# Interface edits in an antibody Fv designed against YedF

A tryptophan on a helix marks the site considered here on YedF, a sulfurtransferase-like selenium metabolism protein from Clostridia. The binder is an antibody Fv. All structures and outcomes below are predictions from a structural model, plausible but untested by experiment.

Target sequence: MNKDYVLLITSPGIGKGEEKLGKKLMTSYLHCLNEGEDLPSHILFLHEGVKLVVEETPVLTLLQSLAAKGVKILACGTCLDYFQIKDQVKVGEIGNMYGTRDILAWAGKVITIG

Starting design: VH: QVQLQESGPGLVKPSETLSLTCTVSGFFDRDYSYHWVRQAPGKGLEWLGVIRFNGNTNYNTPFTSRLTISVDTSKNQFSLKLSSVTAADTAVYYCARVDWGGNYHWGQGTLVTVSS VL: EIVLTQSPDFQSVTPKEKVTITCRASQSVDGELHWYQQKPDQSPKLLIKHSSRLVSGIPSRFSGSGSGTDFTLTINSLEAEDAATYYCQQSYSRPLTFGQGTKLEIK

Backbone model:
Amino acid sequence: MNKDYVLLITSPGIGKGEEKLGKKLMTSYLHCLNEGEDLPSHILFLHEGVKLVVEETPVLTLLQSLAAKGVKILACGTCLDYFQIKDQVKVGEIGNMYGTRDILAWAGKVITIG
Amino acid sequence: QVQLQESGPGLVKPSETLSLTCTVSGFFDRDYSYHWVRQAPGKGLEWLGVIRFNGNTNYNTPFTSRLTISVDTSKNQFSLKLSSVTAADTAVYYCARVDWGGNYHWGQGTLVTVSS
Amino acid sequence: EIVLTQSPDFQSVTPKEKVTITCRASQSVDGELHWYQQKPDQSPKLLIKHSSRLVSGIPSRFSGSGSGTDFTLTINSLEAEDAATYYCQQSYSRPLTFGQGTKLEIK
């Protein structure tokens, strides 16, 4: 339906409380996203969400598949520096706040997960 | 492969307007930003300003009263006008595109001399 | 505006030596610091982006480090083709600014 939407992912998992459940839900969501045709134009990672572009989990493979389908993946540079993982990024590009601001402001729809 | 090419007069008289155009071989996209940078002979690089495909601009402070950057997406071009030039504006002027991954793609540069 | 100060301004170096160029920002730029090489009559060429990420196609003898206000570009085994002027540039805050440049020459 809407081709001009952006996912903003701020956590490695969906929901609070149960970490294992949250991470399982994130994996399941990205799997279902990969199976569909209504892909976001961008996935933006902020805060702890940036760990998903580094950690060797099933999520990393799913993100790489989304990138191969043309989804633009950006991880917050400030966040990567804070966690000292910038040189470990395995998918997507490092964004800055001017680029992030523009993408969020111009998106037809922004869906925040986390 | 994106290519950027600056064009315009190489000589401009003092107090007149310096006008340059950058032709981009690639597609204009909301993810890209389009920059002008200059370098006076023997000096360092100086950022002039940026424009997005939708026309939004941001200018370096010393130039806010004299600088206009514009875009024509139908021609894959963006342009620079710098009014009231002096000899201090003599420089090589570069256009550049910055893609969504933060990579700069520079034009070859064009020398503009401001002289009576 | 964020001022970037490079050191040294000029260095004459022997091939195969290690070269270190520093860039100090007047206030934090987090990791939004990039390094360029410029040879005479050429446009700048991006070497390192986001402080430490080597650009594709750039030789591995180039590396970058730092965060906040203090940054370093390192050339681990200088080659003759590395003679050039090097600039740091920050993209954290507008206006975007460049360091004054460091010229490397071969002895």

Numbering is sequential along each chain and follows no antibody scheme. Binder residues are marked heavy or light, and all others belong to the target.

At the start, the target's tryptophan, Trp106, lies against heavy Arg30, Phe53 and Asn54. CDR-H3 covers the target's strand residues Lys72, Leu74 and Glu93, while the light chain reaches its Thr78, Lys86, Ile94 and Tyr98. Each trial edits the best design so far, called the parent sequence.

## CDR-H3 and the light-chain periphery

Trial 1 combines heavy W100H + light S51T. Heavy Trp100 rests on Lys72, Leu74 and Glu93, and light Ser51 grazes Lys86. Predicted affinity is conserved, and the parent sequence stays. The histidine keeps Leu74 and turns toward Gly99 and Ile103 on the helix. Elsewhere, light Glu32 gains a hydrogen bond to Asn96, while heavy Asp29 loses its salt bridge to Lys72 and light-chain backbone bonds to Asp81 and Lys86 lapse. Gains and losses may cancel.

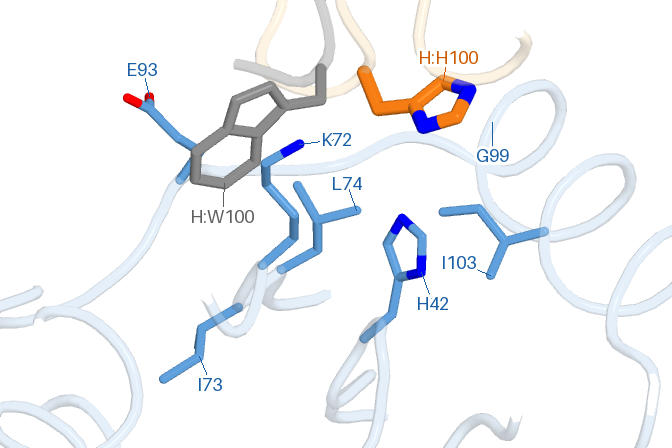
Heavy W100H near Lys72, Leu74, Glu93 and Ile103, with the old side chain in gray, the new one in orange and target residues in blue. Dashes in these pictures mark polar contacts in a single prediction; the discussion ignores those that don't recur across predictions.

Trial 2 makes light S93R in CDR-L3, where the serine only skims Tyr98. The binder carrying this edit is predicted to outperform the parent sequence, and it is carried forward. The arginine touches Tyr98 just as lightly, so the contacts do not explain the gain.

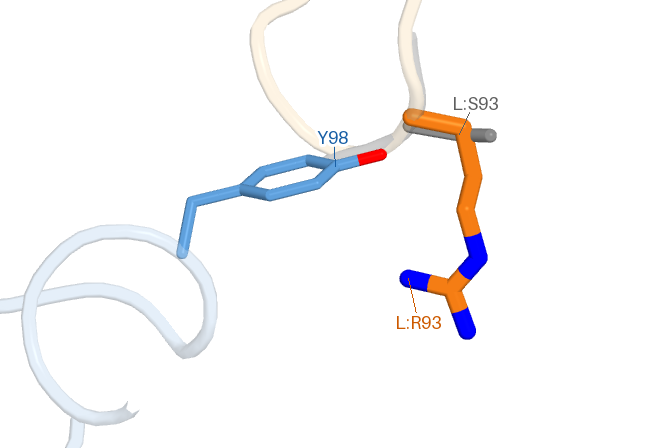
Light S93R beside target Tyr98.

## CDR-H1 and the light-chain serines

Trial 3 pairs heavy D31N + light S91R. Heavy Asp31 lies against His42, hydrogen-bonds to it and forms a salt bridge with Lys72, while light Ser91 brushes Tyr98. We would expect binding far weaker than the parent sequence's. The variant cannot be placed reliably on the target, so its contacts are unknown. Losing the charge that faces Lys72, crowding by the long arginine, or both could be responsible.

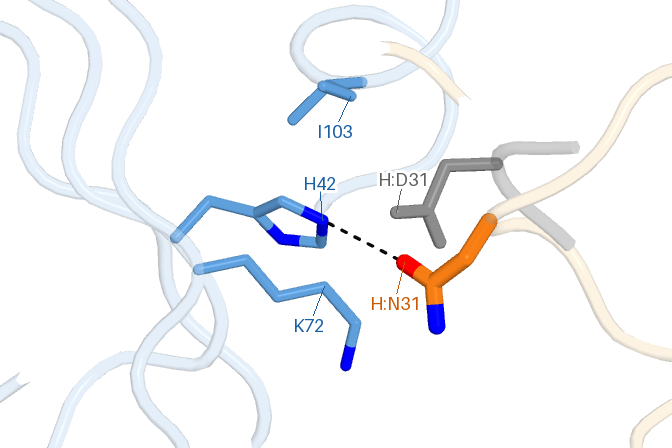
Heavy D31N with target His42, Lys72 and Ile103.

Trial 4 makes heavy R30K + light S52T. Heavy Arg30 forms a salt bridge with Asp4 and leans on Trp106, and light Ser52 sits at the fringe of Lys86 and Asp87. In the model, the variant seems to bind about as strongly as the parent sequence, and it is not kept. The lysine retains Trp106 but loses Asp4, which the threonine's new hydrogen bond to Asp87 may offset.

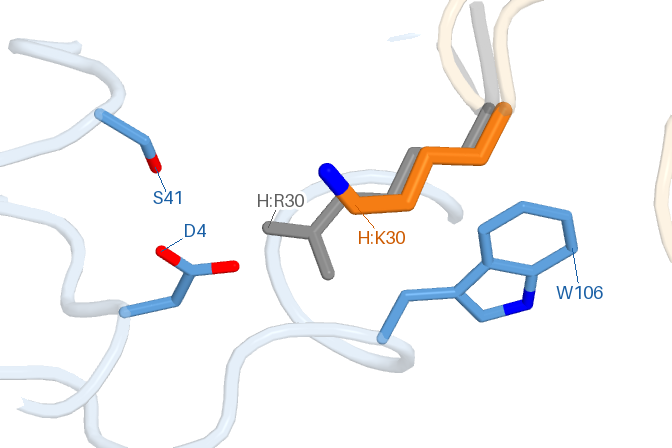
Heavy R30K with target Asp4, Ser41 and Trp106.

## The Leu74 patch, CDR-L2 and CDR-L3

Trial 5 introduces heavy W100Y + heavy G101Y + light S52W. Heavy Trp100 covers Lys72, Leu74 and Glu93. Heavy Gly101 scarcely reaches Glu93 and Ile94, and light Ser52 is similarly marginal at Lys86 and Asp87. Predicted affinity is compromised. Heavy Tyr100 moves to Leu74, Gly99 and Ile103, heavy Tyr101 takes over the tryptophan's former partners, and light Trp52 lies on Lys86 and Asp87. Light His50 loses its backbone hydrogen bond to Lys86, suggesting that the added bulk disturbs the existing fit.

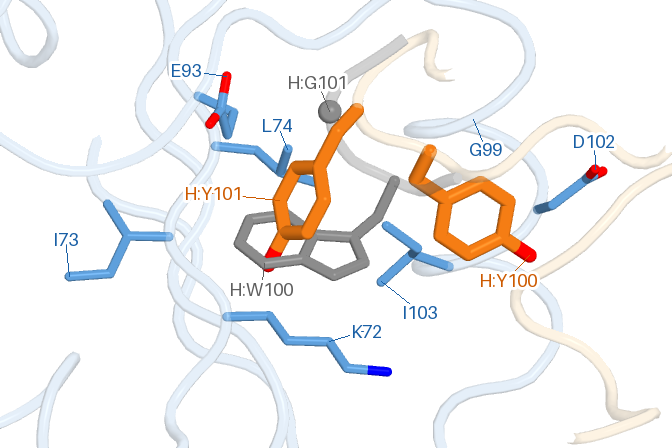
Heavy W100Y + G101Y among target Lys72, Leu74, Glu93, Gly99 and Ile103.

Trial 6 combines heavy W100H + light S91G, replacing the same tryptophan and a serine at the edge of Tyr98. This binder outperforms the parent sequence in modelled binding, and both edits are retained. The histidine again settles on Leu74, Gly99 and Ile103, heavy Asp29 again loses Lys72, and the glycine grazes Asn96 and Tyr98. Removing the serine side chain may ease the approach to the helix. However, the histidine came with no net gain in trial 1, and neither edit is tested alone.

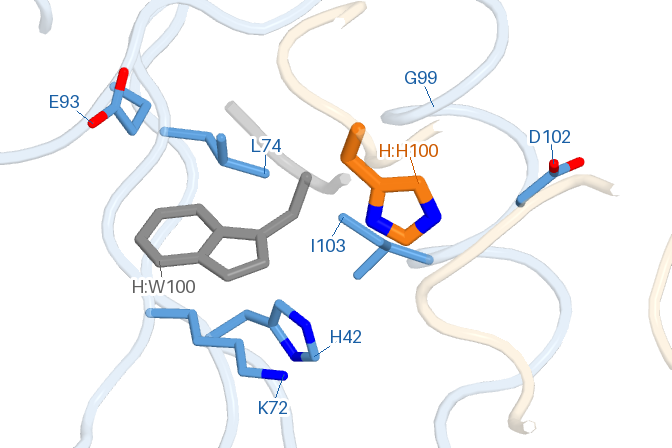
Heavy W100H with target Lys72, Leu74, Gly99 and Ile103.

Trial 7 makes light S51E, where the serine has only passing contact with Lys86. We would expect weaker binding than the parent sequence's. The glutamate forms a salt bridge with Lys86 but also comes close to Asp81. Repulsion between the acids, together with the cost of stripping water from a carboxylate, probably outweighs the new pair.

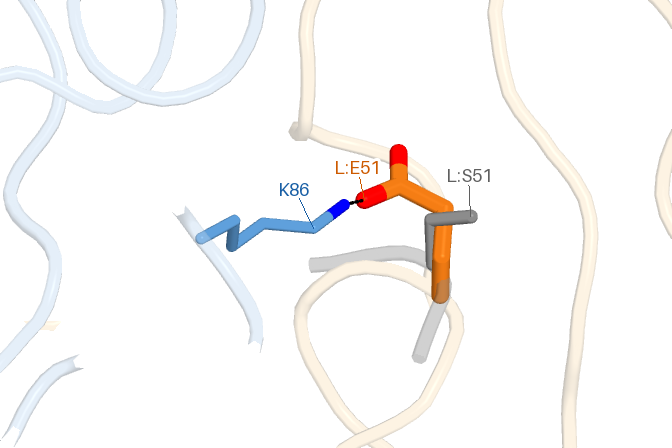
Light S51E beside target Lys86.

Trial 8 makes heavy H100W + light R93G. Heavy His100 sits on Leu74, Gly99 and Ile103, and light Arg93 skims Tyr98. The variant is predicted to bind far less strongly than the parent sequence. The tryptophan returns to Lys72, Leu74 and Glu93, the glycine hardly meets Tyr98, and light Arg94 loses its backbone hydrogen bond to that tyrosine. A looser CDR-L3 and the lost helix packing could both contribute.

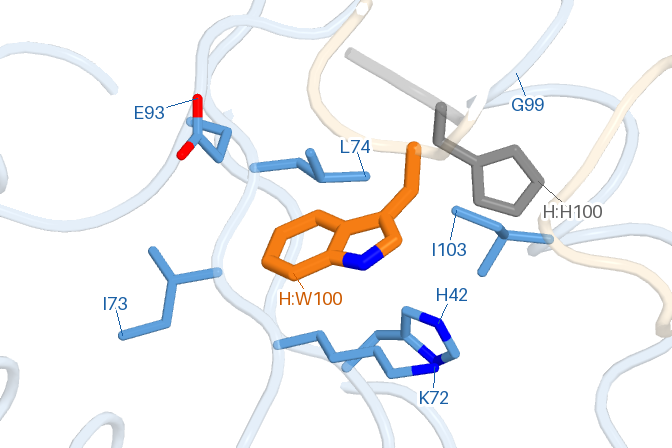
Heavy H100W with target Lys72, Leu74, Glu93 and Ile103.

## Around target Asn96 and Arg101

Trial 9 pairs heavy G102D + light Y92F. Heavy Gly102 has no lasting contact with the target, and light Tyr92 lightly touches Thr78 and Tyr98. Introduced together, the edits improve predicted affinity and are carried forward. The aspartate hydrogen-bonds to Asn96, while the phenylalanine remains peripheral. The new bond is a plausible cause, since a carboxylate readily accepts hydrogen bonds from an amide, but its effect is not isolated.

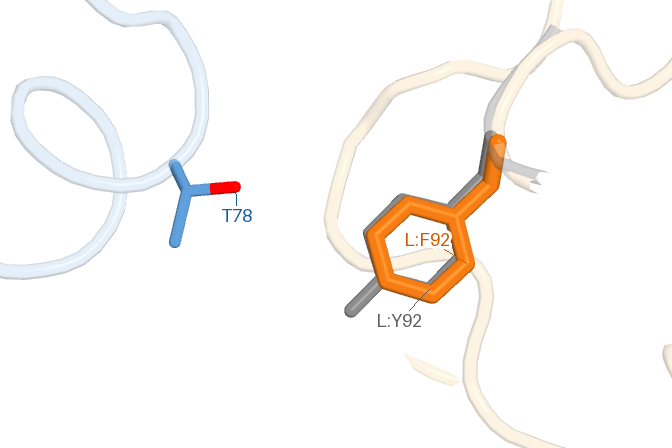
Light Y92F beside target Thr78.

Trial 10 combines heavy Y32H + R52K + N58E. Heavy Arg52 forms a salt bridge with target Asp102 but lies near the like-charged Arg101. Heavy Tyr32 and Asn58 make no consistent contact. This binder is predicted to outperform the parent sequence, which it replaces. Heavy Glu58 forms a salt bridge with Arg101, heavy Lys52 stays near Arg101 without the old bridge, and heavy His32 remains off the target. Heavy Arg30 also loses its hydrogen bond to the Trp106 backbone. Giving Arg101 a countercharge may more than repay these losses.

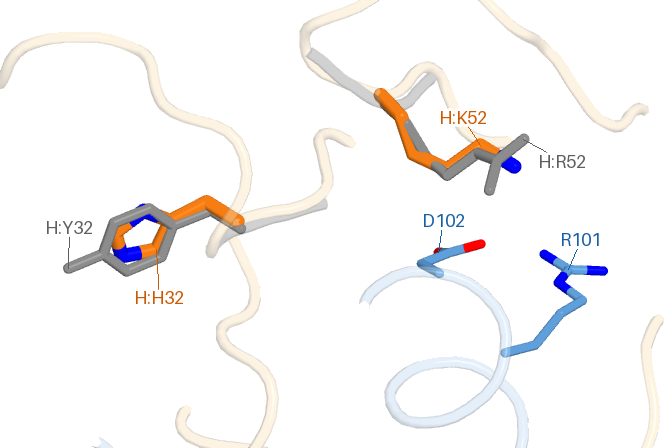
Heavy R52K + Y32H with target Arg101 and Asp102.

Trial 11 makes heavy K52N + light E32K, replacing the lysine near Arg101 and a glutamate that rests against Asn96. Binding is expected to be weaker than the parent sequence's. Heavy Asn52 hydrogen-bonds to target Asp102 and light Lys32 still meets Asn96, but light Asp30 loses its packing against Thr78. The charge reversal in the light chain may suit this surface poorly, though either edit could be at fault.

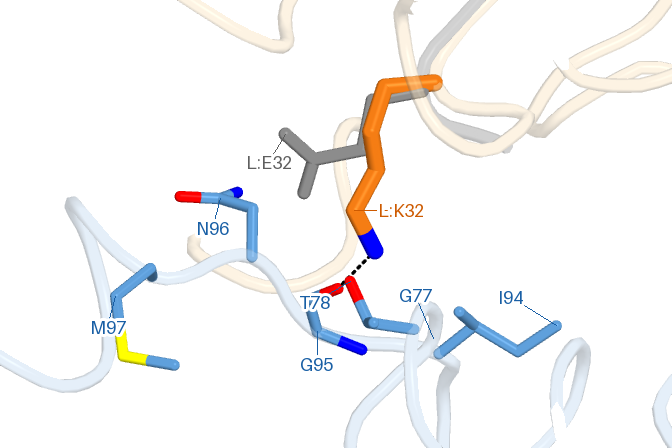
Light E32K near target Thr78, Gly95 and Asn96.

## CDR-H1, CDR-H3 and the Thr78 contact

Trial 12 introduces heavy R30Y + D102Y. Heavy Arg30 engages Asp4 and Trp106, and heavy Asp102 hydrogen-bonds to Asn96. In the model, the variant binds far less strongly than the parent sequence. Heavy Tyr30 keeps Trp106 and hydrogen-bonds to Asn2, Ser41 and His42, but heavy Tyr102 only grazes Asn96, and heavy His100 leaves Gly99 and Ile103. The new bonds apparently cannot replace the Asp4 salt bridge and the CDR-H3 contacts.

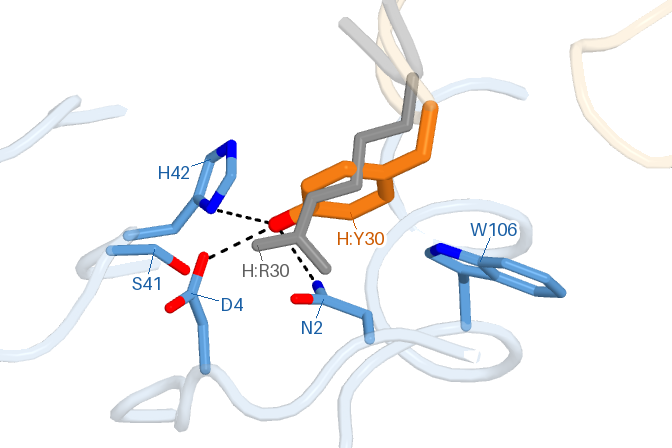
Heavy R30Y among target Asn2, Asp4, Ser41, His42 and Trp106.

Trial 13 pairs heavy G101I + light D30P. Heavy Gly101 lies just within reach of Leu74, Glu93 and Ile94, while light Asp30 both hydrogen-bonds to Thr78 and rests against it. Predicted affinity is severely compromised, and no dependable binding arrangement emerges. Isoleucine adds branched bulk, and proline removes a polar group while restricting the backbone, so either might distort its loop.

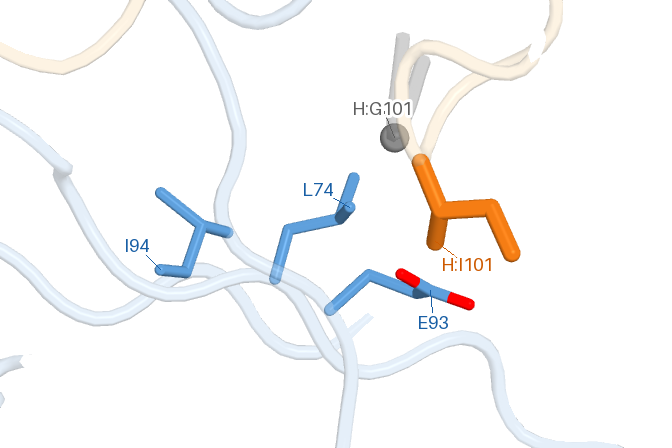
Heavy G101I, laid onto the parent sequence's pose, near target Leu74, Glu93 and Ile94.

Trial 14 makes heavy R30H + light D30N, replacing the arginine at Asp4 and Trp106 and the aspartate at Thr78. We would expect far weaker binding than the parent sequence's. The new histidine keeps Trp106 without bridging to Asp4, and the asparagine keeps only the hydrogen bond to Thr78. Heavy Asp29 regains Lys72, but heavy His100 loses Gly99 and Ile103, as in trial 12. Since lysine is tolerated in trial 4, heavy position 30 may need a long, positive side chain.

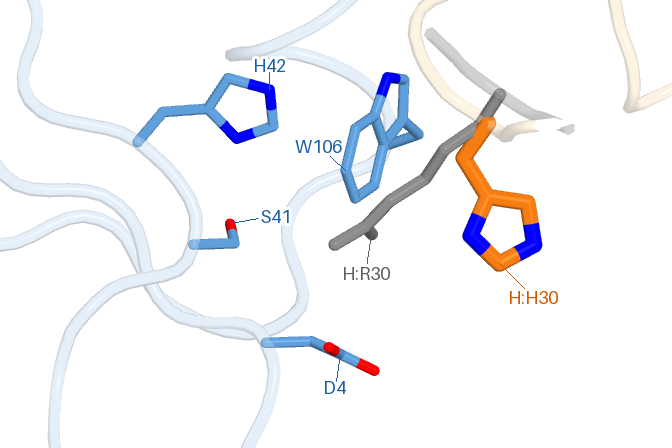
Heavy R30H with target Asp4, His42 and Trp106.

Trial 15 combines heavy H100F + light D30Q. The outgoing histidine contacts Leu74, Gly99 and Ile103, and the aspartate contacts Thr78. This binder underperforms the parent sequence in modelled binding. The glutamine preserves the Thr78 interactions. The phenylalanine spreads over His42, Lys72, Ile73, Leu74, Glu93 and Ile103 but leaves Gly99. A compact, polar ring may suit this partly charged patch better than a hydrophobic one.

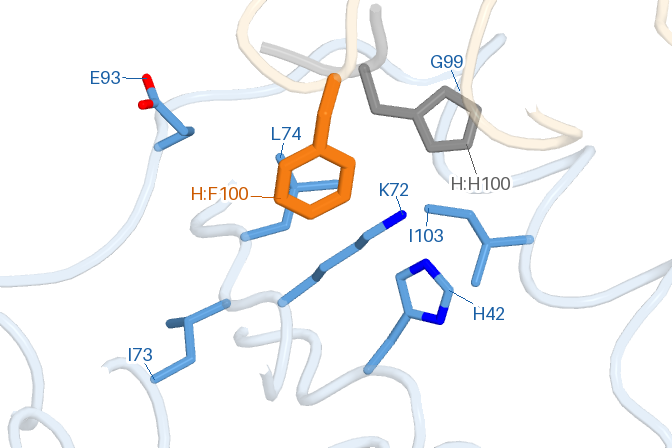
Heavy H100F among target His42, Lys72, Leu74, Glu93, Gly99 and Ile103.

## The Trp106 edge and the stretch from Gly95 to Tyr98

Trial 16 introduces heavy N54I + G101W + D102L. Heavy Asn54 rests on Trp106, heavy Gly101 skims Leu74, Glu93 and Ile94, and heavy Asp102 bonds to Asn96. The variant is predicted to bind less strongly than the parent sequence. The isoleucine keeps Trp106, the new tryptophan meets Leu74 and Glu93, and the leucine covers Gly95 and Asn96. The extra packing may not make up for the aspartate's hydrogen bond or the glycine's flexibility.

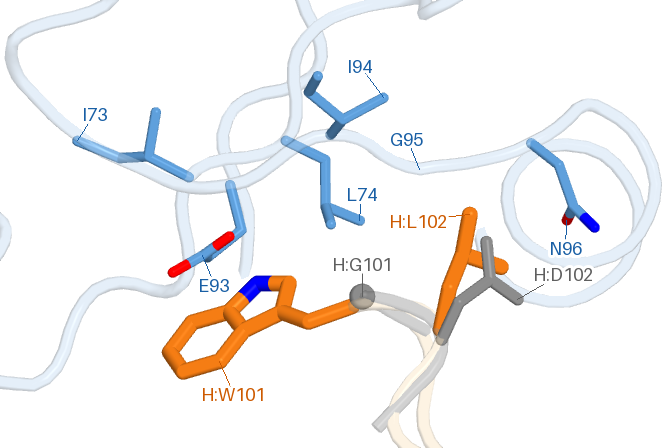
Heavy G101W + D102L with target Leu74, Glu93, Gly95 and Asn96.

Trial 17 makes light D30A + E32Y + R93E. Light Asp30 bonds to Thr78, light Glu32 lies against Asn96, and light Arg93 brushes Tyr98. Computed affinity is conserved, and the parent sequence stays. The tyrosine hydrogen-bonds to the backbone of Gly77, Thr78 and Gly95 while still covering Asn96. The alanine keeps only packing against Thr78, light Glu93 remains peripheral, and light His50 loses its backbone bond to Lys86. The tyrosine's gains may balance the losses around it.

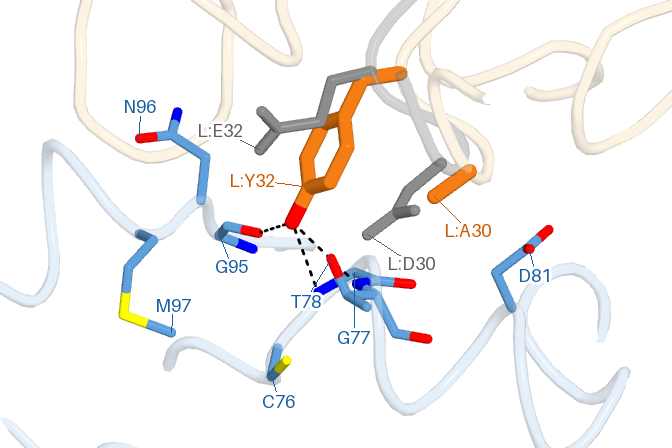
Light E32Y + D30A with target Gly77, Thr78, Gly95 and Asn96.

Trial 18 pairs heavy H100W + light R94Y. Heavy His100 lies on Leu74, Gly99 and Ile103. Light Arg94 sits near Arg101 and holds Tyr98 through packing and a backbone hydrogen bond. Binding is expected to be weaker than the parent sequence's. The tyrosine keeps both Tyr98 interactions and removes the like-charge pairing, and heavy Lys52 gains a salt bridge to target Asp102. The tryptophan keeps Gly99 and Ile103 but loses Leu74, a possible cost among changes that otherwise look favorable.

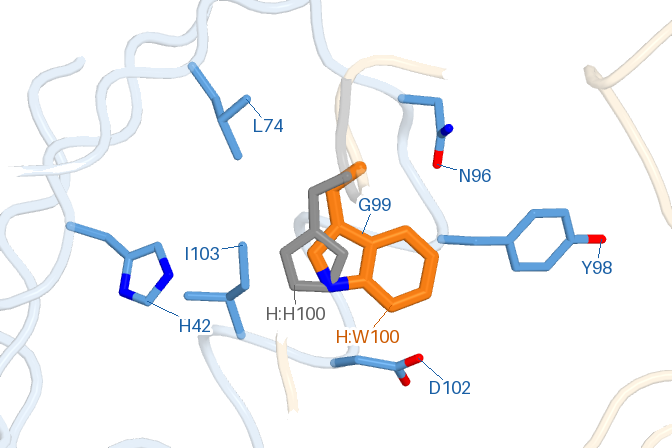
Heavy H100W near target Leu74, Tyr98, Gly99 and Ile103.

## The whole interface

The best design overall comes from trial 10 and is predicted to bind far better than the start, with a confidently modelled interface. It carries heavy Y32H + R52K + N58E + W100H + G102D and light S91G + Y92F + S93R.

Final design: VH: QVQLQESGPGLVKPSETLSLTCTVSGFFDRDHSYHWVRQAPGKGLEWLGVIKFNGNTEYNTPFTSRLTISVDTSKNQFSLKLSSVTAADTAVYYCARVDHGDNYHWGQGTLVTVSS VL: EIVLTQSPDFQSVTPKEKVTITCRASQSVDGELHWYQQKPDQSPKLLIKHSSRLVSGIPSRFSGSGSGTDFTLTINSLEAEDAATYYCQQGFRRPLTFGQGTKLEIK

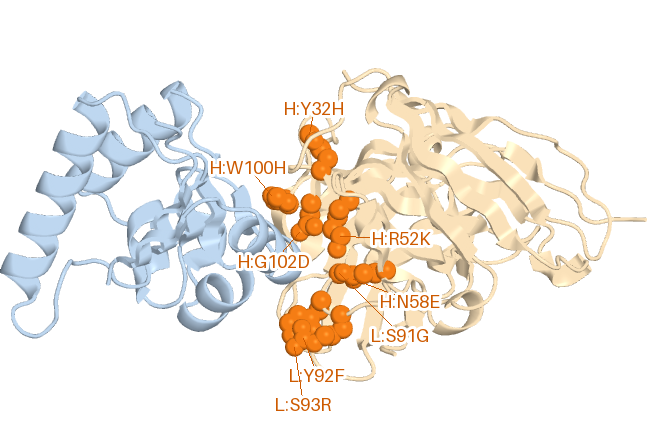
The final complex, with the target in pale blue, the binder in pale orange and side chains that differ from the start as orange spheres.

In the heavy chain, the predictions favor matched charges: a long, positive side chain at position 30 by target Asp4 and Trp106, an aspartate at 31 for His42 and Lys72, and a glutamate at 58 for Arg101. Heavy Phe53 and Asn54 complete the cover of Trp106. CDR-H3 fares best with histidine at 100 spanning Leu74, Gly99 and Ile103, glycine at 101, and a short hydrogen-bond acceptor at 102 for Asn96.

In the light chain, the favored design holds Thr78 with position 30, Glu93 with a lysine at 49, Lys86 and Ile94 with CDR-L2, and Tyr98 with position 94, alongside glycine at 91 and arginine at 93.

The predictions disfavor added bulk in CDR-H3, an acid at light position 51 beside target Asp81, and trading established polar contacts for broader packing. Most of these preferences are inferred from combined edits, since only light S93R and light S51E are tested alone.